Side-chain replacements in a nanobody against a mycobacterial CdiI domain protein

The target, a CdiI immunity protein domain-containing protein from Mycobacteriaceae, presented a chemically mixed site. Nonpolar side chains on its helices lay close to both positive and negative charges, so a binder had to cover greasy surface while leaving charged groups with partners or water.

Target sequence: MTLGDDFSLSDAIALYLKRYPGKNDEEFNAQYGSASDSALAGVKSILREAMQIEPDWDRLSLNEAGDYVESVIHDRYPDLNAKALEAIGNYYTFLMR

Starting nanobody (VHH): EVQLVESGGGVVQPGGSLRLSCAASGFTLRRRNMYWYRQAAGIERELIASINIAGSAYYVDSVKGRFTISRDNSENTMYLQMNSLRAEDTGLYYCASGPQLFGDVLEYFLLYWGQGTLVTVSS

Structure prediction before any mutation:
Amino acid sequence: MTLGDDFSLSDAIALYLKRYPGKNDEEFNAQYGSASDSALAGVKSILREAMQIEPDWDRLSLNEAGDYVESVIHDRYPDLNAKALEAIGNYYTFLMR
Amino acid sequence: EVQLVESGGGVVQPGGSLRLSCAASGFTLRRRNMYWYRQAAGIERELIASINIAGSAYYVDSVKGRFTISRDNSENTMYLQMNSLRAEDTGLYYCASGPQLFGDVLEYFLLYWGQGTLVTVSS
């Protein structure tokens, strides 16, 4: 969490992951300029947290596990918007396929 | 709670052997790639071995033929067998877990780390 930051975390997540599994570093850095390091740190912190969630793999398909991860992240970060949550879920499912 | 706990480190003479263990709790190893890193004094942490979900192992050149990584999914534990140890193998050894597909930049920040176990190789 960043006090006094000048960016929406939802917007930063969506922009960082806009082309995923491709990179979007140029557009991200252009948008955030001198705040890029701070915005990226916030995005990476959330993505790291999402990848540590352990779905019940004995009961859930990959897509169901992605949905579960989205719900857990939303419970922890209620201010994240739907676009950001969907991006996080897609990130998770790609890496855990 | 998710934990990785390394054990098996110690002091050994050159040419000796050690077996490191990495026990996981709070998640299962079977859907994770697992890694051993080491950190010598004054040097950044370096990858030395990995094992993927399918059991395929990869080693850096400096340890090939001397170190063997393995996993036991039923015990939720990964191992590193270290043979023919040398003074330059001295360092803090970390296990780590991560997703199946790692890129260089994404790999480091996505890794979940143990606390490390110290290996000292000295006469």

All structures and binding changes described here were computed, not measured. Residues are numbered sequentially along each chain, not by an antibody scheme, and CDR1 to CDR3 are the nanobody's binding loops. Each variant was made by replacing binder residues in the running best, initially the starting nanobody.

(1) F109D, in CDR3, made predicted binding much weaker. Phe109 had rested against target Lys44 and Arg48, and its backbone had hydrogen-bonded to Arg48. With aspartate, the binder could not be placed reliably. Although an acid might seem suited to these basic residues, their long hydrocarbon stems probably favored a ring.

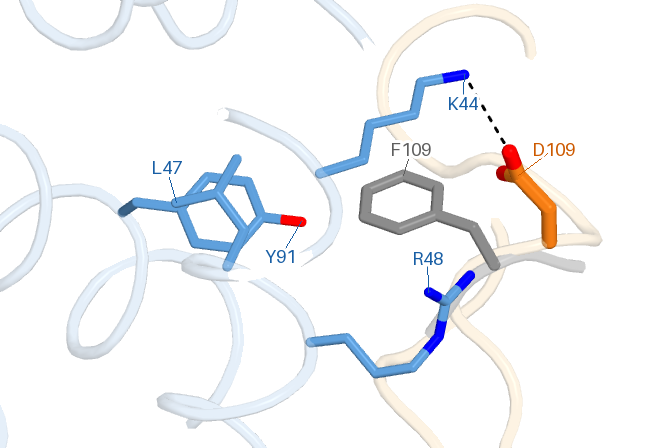
F109D is shown with the old side chain in gray, the new one in orange, and target Lys44, Leu47, Arg48 and Tyr91 in blue. The close-ups each come from a single predicted structure, whose polar contacts are dashed; the text goes by what most predictions agree on, which may be fewer bonds.

(2) With F109W, predicted affinity fell. Tryptophan kept the backbone hydrogen bond to target Arg48 and the contact with Lys44, but leaned on Leu47 in place of Arg48. Binder Leu110 also lost target Met51, suggesting that the larger ring disturbed neighboring packing.

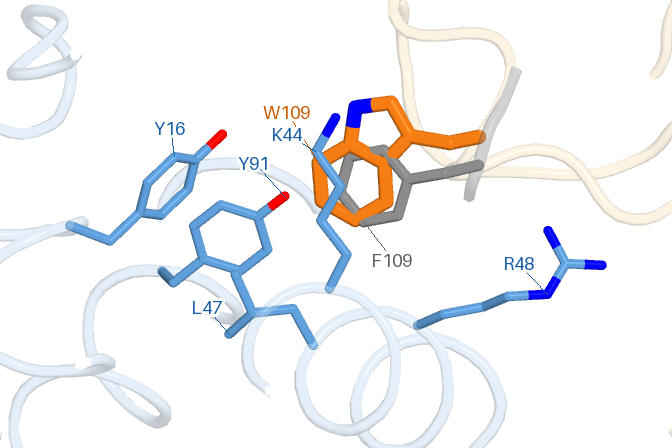
F109W is shown with target Tyr16, Lys44, Leu47, Arg48 and Tyr91.

(3) L106F, in CDR3, improved predicted binding, and the variant became the running best. Leu106 had only grazed target Tyr16 and Tyr91, and phenylalanine made no persistent contact with the target, so the contacts did not explain the gain.

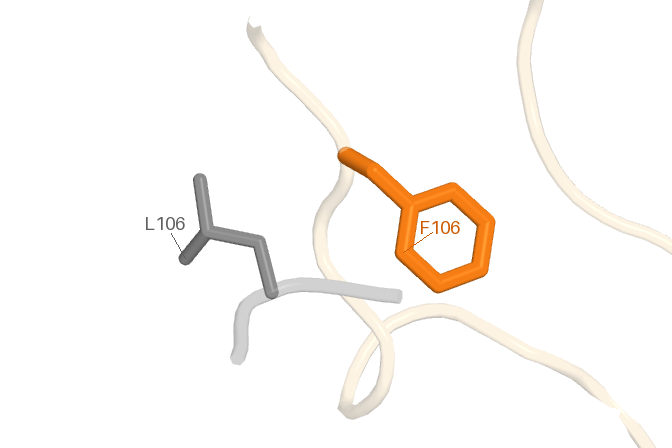
L106F is shown with the old binder laid onto the new pose and no target residue near enough to draw.

(4) F109D, now alongside Phe106, was expected to hurt greatly. In this background Phe109 had lain against target Lys44 and Leu47, with its backbone bonded to Arg48. The aspartate variant had no dependable pose, consistent with a need for nonpolar bulk here.

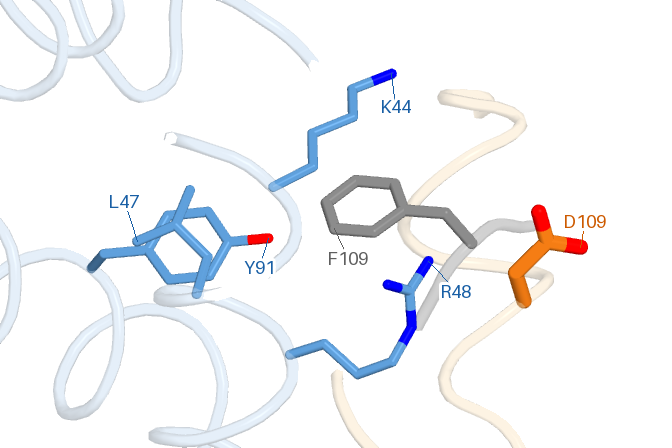
F109D appears beside target Lys44, Leu47, Arg48 and Tyr91.

(5) Predicted affinity fell sharply with Q100R in CDR3. Gln100 had made a backbone-to-backbone hydrogen bond with target Leu95 and had also bonded to the backbone of Arg97. Arginine lost these bonds and brought its positive charge near target Arg97, which binder Phe102 no longer touched. Repulsion may have contributed by unsettling the loop in this background.

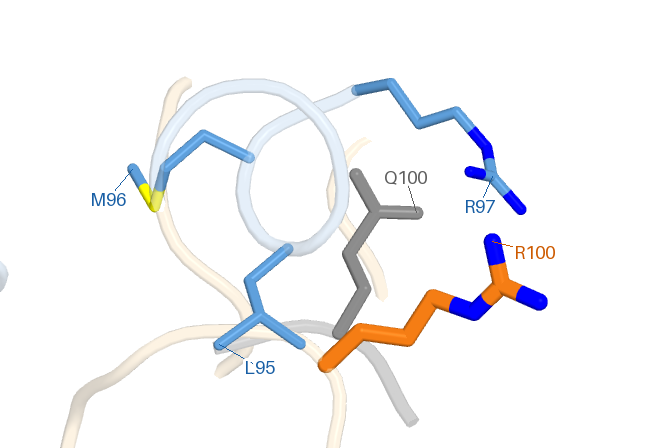
Q100R is shown with target Leu95, Met96 and Arg97.

(6) L101M and V105F together made predicted binding stronger, and both CDR3 replacements were carried forward. Leu101 had lacked a stable contact, and methionine only brushed target Leu95. Val105 had scarcely reached target Pro21, whereas phenylalanine settled against Pro21 and Phe94. Binder Glu107 also gained a salt bridge to target Lys23. The added ring packing was a plausible cause, but neither replacement was tested alone.

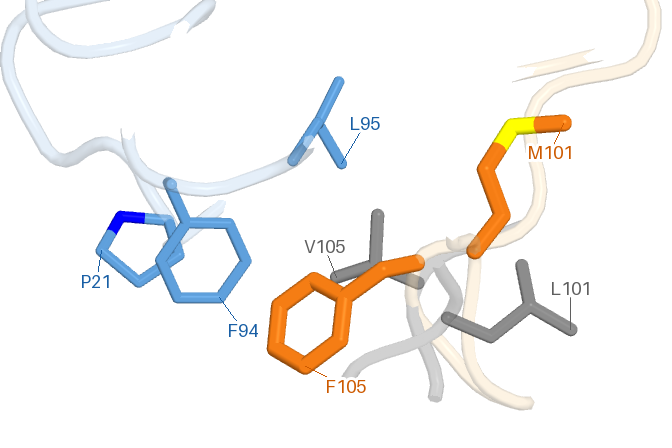
V105F and L101M are shown with target Pro21, Phe94 and Leu95.

(7) On the new running best, F109D greatly reduced predicted binding. The ring had spanned target Lys44, Leu47 and Arg48, a surface that the short, charged aspartate presumably could not cover, and no reliable complex emerged.

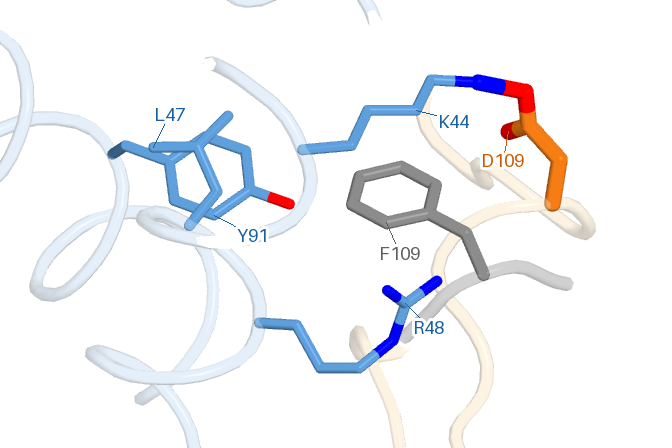
The F109D site is drawn with target Lys44, Leu47, Arg48 and Tyr91.

(8) The variant combining E107M and F109T was expected to be a much weaker binder. Methionine removed the charge that had paired with target Lys23, and threonine removed the ring that had covered Lys44, Leu47 and Arg48. The pose was uncertain, and the loss could not be apportioned between the replacements.

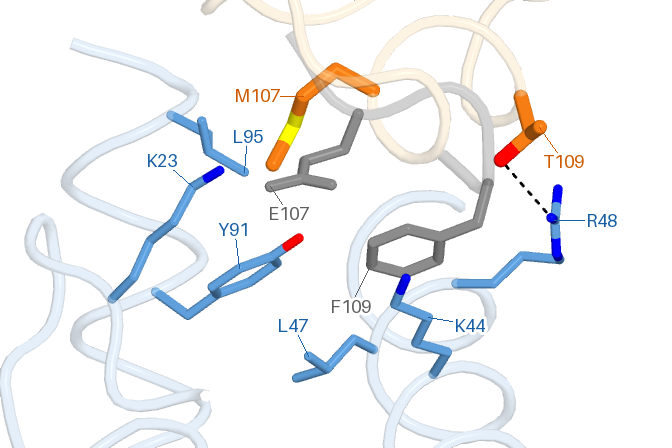
F109T and E107M are shown with target residues including Lys23, Lys44, Leu47 and Arg48.

(9) R32L, in CDR1, caused a large fall in predicted affinity. Arg32 had hydrogen-bonded to the backbone of target Met51, and the variant found no convincing placement. A leucine side chain cannot donate such a bond, which may account for the loss.

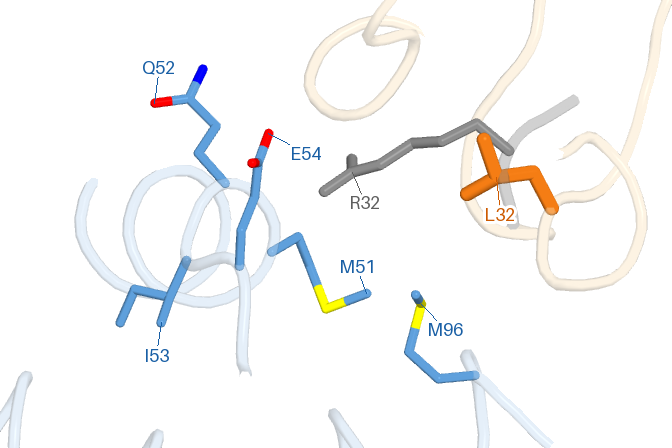
R32L is shown with target Met51, Gln52, Ile53, Glu54 and Met96.

(10) P99I, in CDR3, was expected to hurt severely. Pro99 had nestled against target Met51 and Leu95, while isoleucine left the pose unresolved. Since both residues are nonpolar, proline's compact shape or its restraint of the backbone probably mattered.

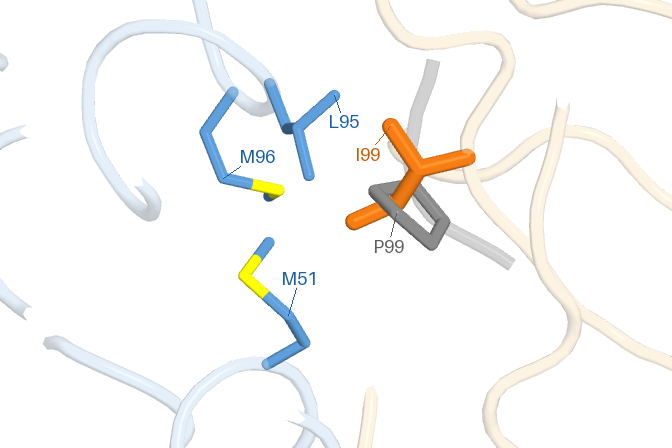
P99I is shown with target Met51, Leu95 and Met96, the variant laid onto the earlier design's pose.

(11) Predicted binding was far weaker with F105E and F109D. Acids replaced the rings that had contacted target Pro21 and Phe94 on one side and Lys44, Leu47 and Arg48 on the other, and no trustworthy pose remained. F109D had been very damaging alone, so the effect of F105E stayed unknown.

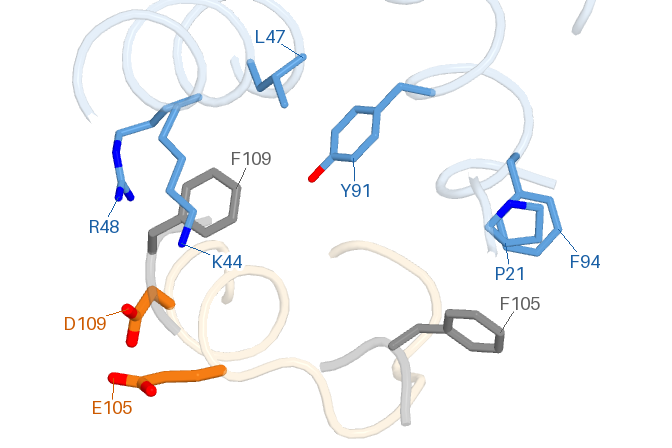
F109D and F105E are shown with target Pro21, Lys44, Leu47, Arg48, Tyr91 and Phe94.

(12) R32Y with F105K sharply reduced predicted binding. The pair removed the arginine bonded to the target's Met51 backbone and put a charge where a ring had met target Pro21 and Phe94. The binder could not be positioned with confidence, and either replacement might have been responsible.

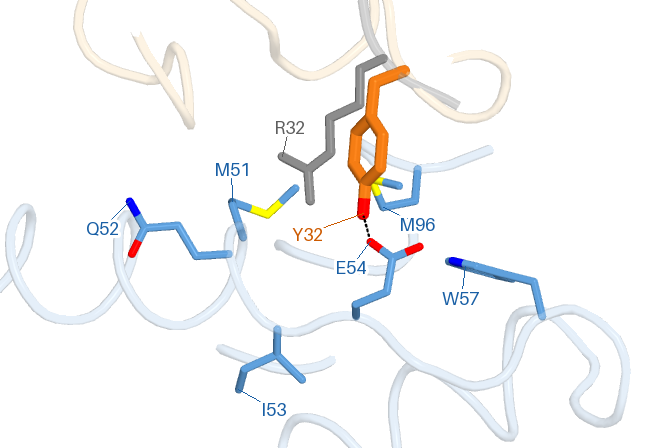
R32Y is shown with target Met51, Gln52, Ile53, Glu54, Trp57 and Met96.

(13) R32Y alone also made predicted binding much weaker. No reliable pose was found even with binder Phe105 intact. Tyrosine can donate a hydrogen bond, but it probably could not reproduce the flexible, charged arginine's approach to the target's Met51 backbone.

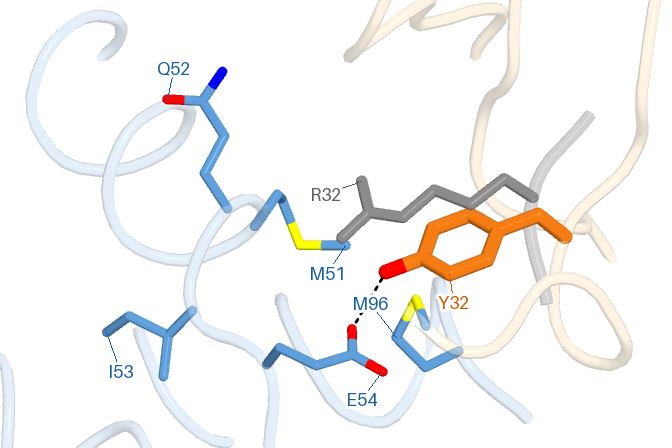
R32Y appears beside target Met51, Gln52, Ile53, Glu54 and Met96.

(14) Predicted affinity fell steeply with T28N in CDR1 and F102W in CDR3. Thr28 had hydrogen-bonded to target Glu54, and Phe102 had lain against target Arg97. The variant's placement was uncertain, so altered hydrogen-bond geometry and added ring bulk both remained possible causes.

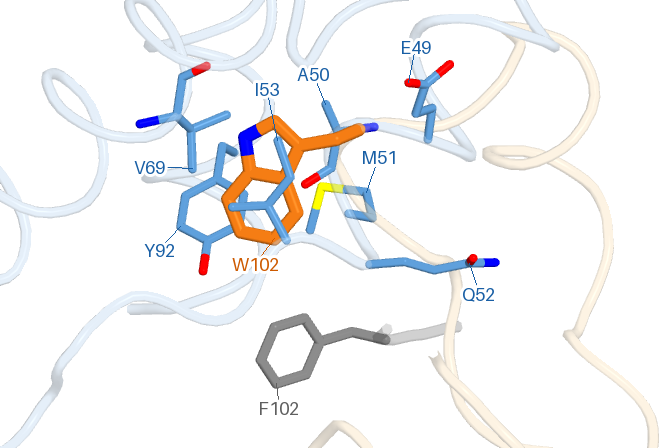
F102W is shown with target residues including Met51, Gln52, Val69 and Tyr92, the variant laid onto the earlier design's pose.

(15) Q100R, repeated with Met101 and Phe105 present, raised predicted affinity and joined the running best. Arginine again gave up glutamine's bond to the target's Arg97 backbone and sat near that residue's like charge. Unlike in variant 5, however, the backbone-to-backbone bond with target Leu95 survived. The altered loop may have accommodated arginine better, although the contacts did not show why it surpassed glutamine.

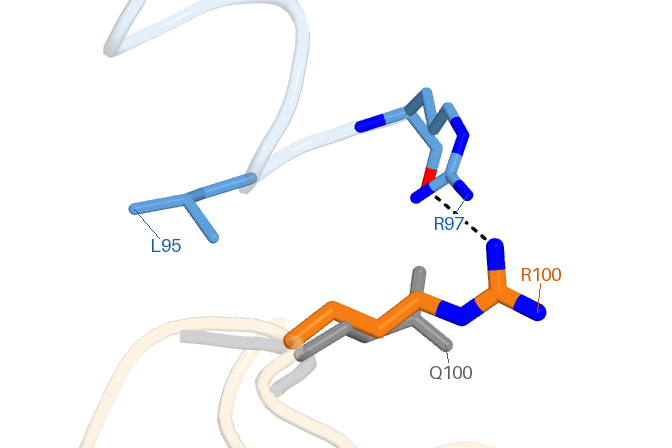
Q100R is shown with target Leu95 and Arg97.

(16) F109D, in the Arg100 background, gave a much weaker predicted binder. Phe109 had still covered target Lys44, Leu47 and Arg48, and its replacement again left no credible pose. The gains elsewhere in CDR3 apparently could not compensate.

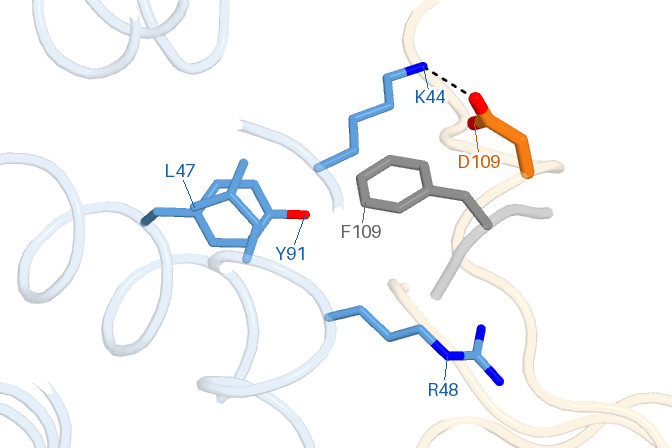
F109D is drawn among target Lys44, Leu47, Arg48 and Tyr91.

(17) R32Y combined with I53N in CDR2 was expected to hurt greatly. Binder Ile53 had made no lasting contact, whereas Arg32 had bonded to the target's Met51 backbone. The complex was poorly defined, as it had been with R32Y alone, so little could be learned about I53N.

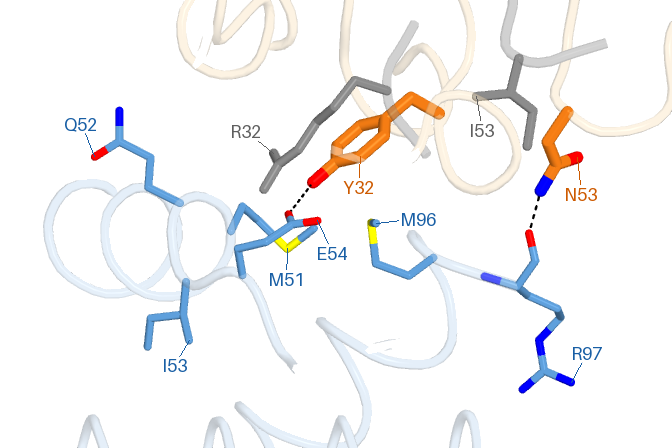
Binder replacements R32Y and I53N are shown with target Met51, Gln52, Ile53, Glu54, Met96 and Arg97.

(18) With F102I, predicted binding was greatly reduced. Phe102 had no consistent target contact in the running best, while isoleucine reached target Phe94. Binder Arg32 and Leu110 gained contacts with target Met96 and Arg48, respectively, but binder Phe105 lost target Pro21 and Phe94, and binder Phe27 lost target Glu54. Isoleucine may have displaced more valuable packing than it supplied.

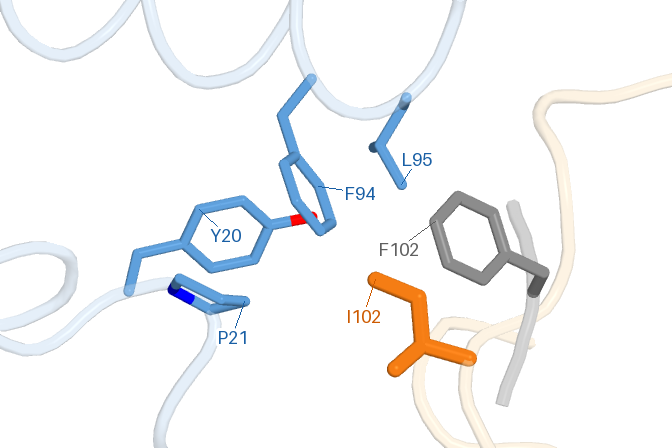
F102I is shown with target Tyr20, Pro21, Phe94 and Leu95, the old binder laid onto the new pose.

(19) R32Y, alone on the Arg100 background, made predicted binding far weaker. The pose shifted, and in place of arginine's bond to target Met51, tyrosine hydrogen-bonded to Glu54 and Trp57 and pressed against Trp57 and Met96. Binder Arg100 gained packing with target Phe94 and Leu95, as did binder Phe102 with target Tyr20. However, binder Phe27 and Phe105 lost the same partners as in variant 18, and the new contacts apparently did not repay the rearrangement.

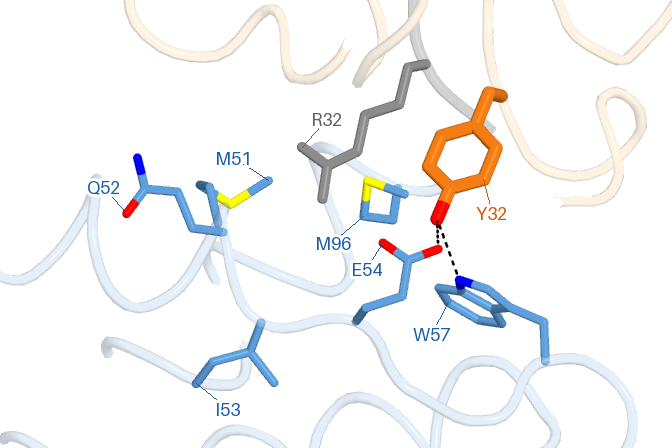
R32Y is drawn among target Met51, Gln52, Ile53, Glu54, Trp57 and Met96.

The best design overall was variant 15, which carried Q100R, L101M, V105F and L106F, all in CDR3. Its interface was modelled with confidence, and its predicted binding was much stronger than that of the starting nanobody.

Final sequence: EVQLVESGGGVVQPGGSLRLSCAASGFTLRRRNMYWYRQAAGIERELIASINIAGSAYYVDSVKGRFTISRDNSENTMYLQMNSLRAEDTGLYYCASGPRMFGDFFEYFLLYWGQGTLVTVSS

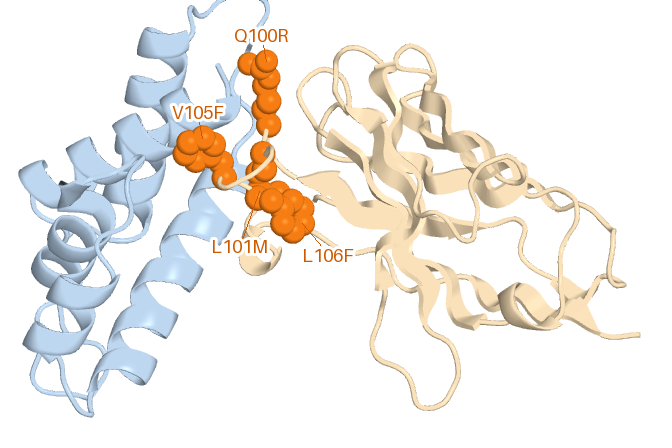
The final complex is shown with the target in pale blue, the binder in pale orange, and side chains that differ from the start as orange spheres.

Overall, the predictions favored a CDR3 with closely fitted nonpolar side chains: Phe109 against target Lys44, Leu47 and Arg48, Pro99 against target Met51 and Leu95, and Phe105 against target Pro21 and Phe94, though Phe105 was never varied alone. In CDR1 they favored Arg32, bonded to the target's Met51 backbone, over leucine or tyrosine. Phe106 was preferred without an evident contact, and Arg100 only once Met101 and Phe105 were present and its backbone bond to target Leu95 held.

Supporting contacts, not tested individually, joined binder Phe27 and Thr28 to target Glu54, binder Arg31 to target Trp57 and Met96, binder Glu107 to target Lys23, binder Leu110 to target Met51 and Tyr91, and binder Tyr112 to target Gln52. The predictions disfavored aspartate at binder position 109 despite the nearby positive charges and, less severely, tryptophan there. They also disfavored isoleucine at positions 99 and 102, and new contacts gained at the expense of the packing by binder Phe27 and Phe105.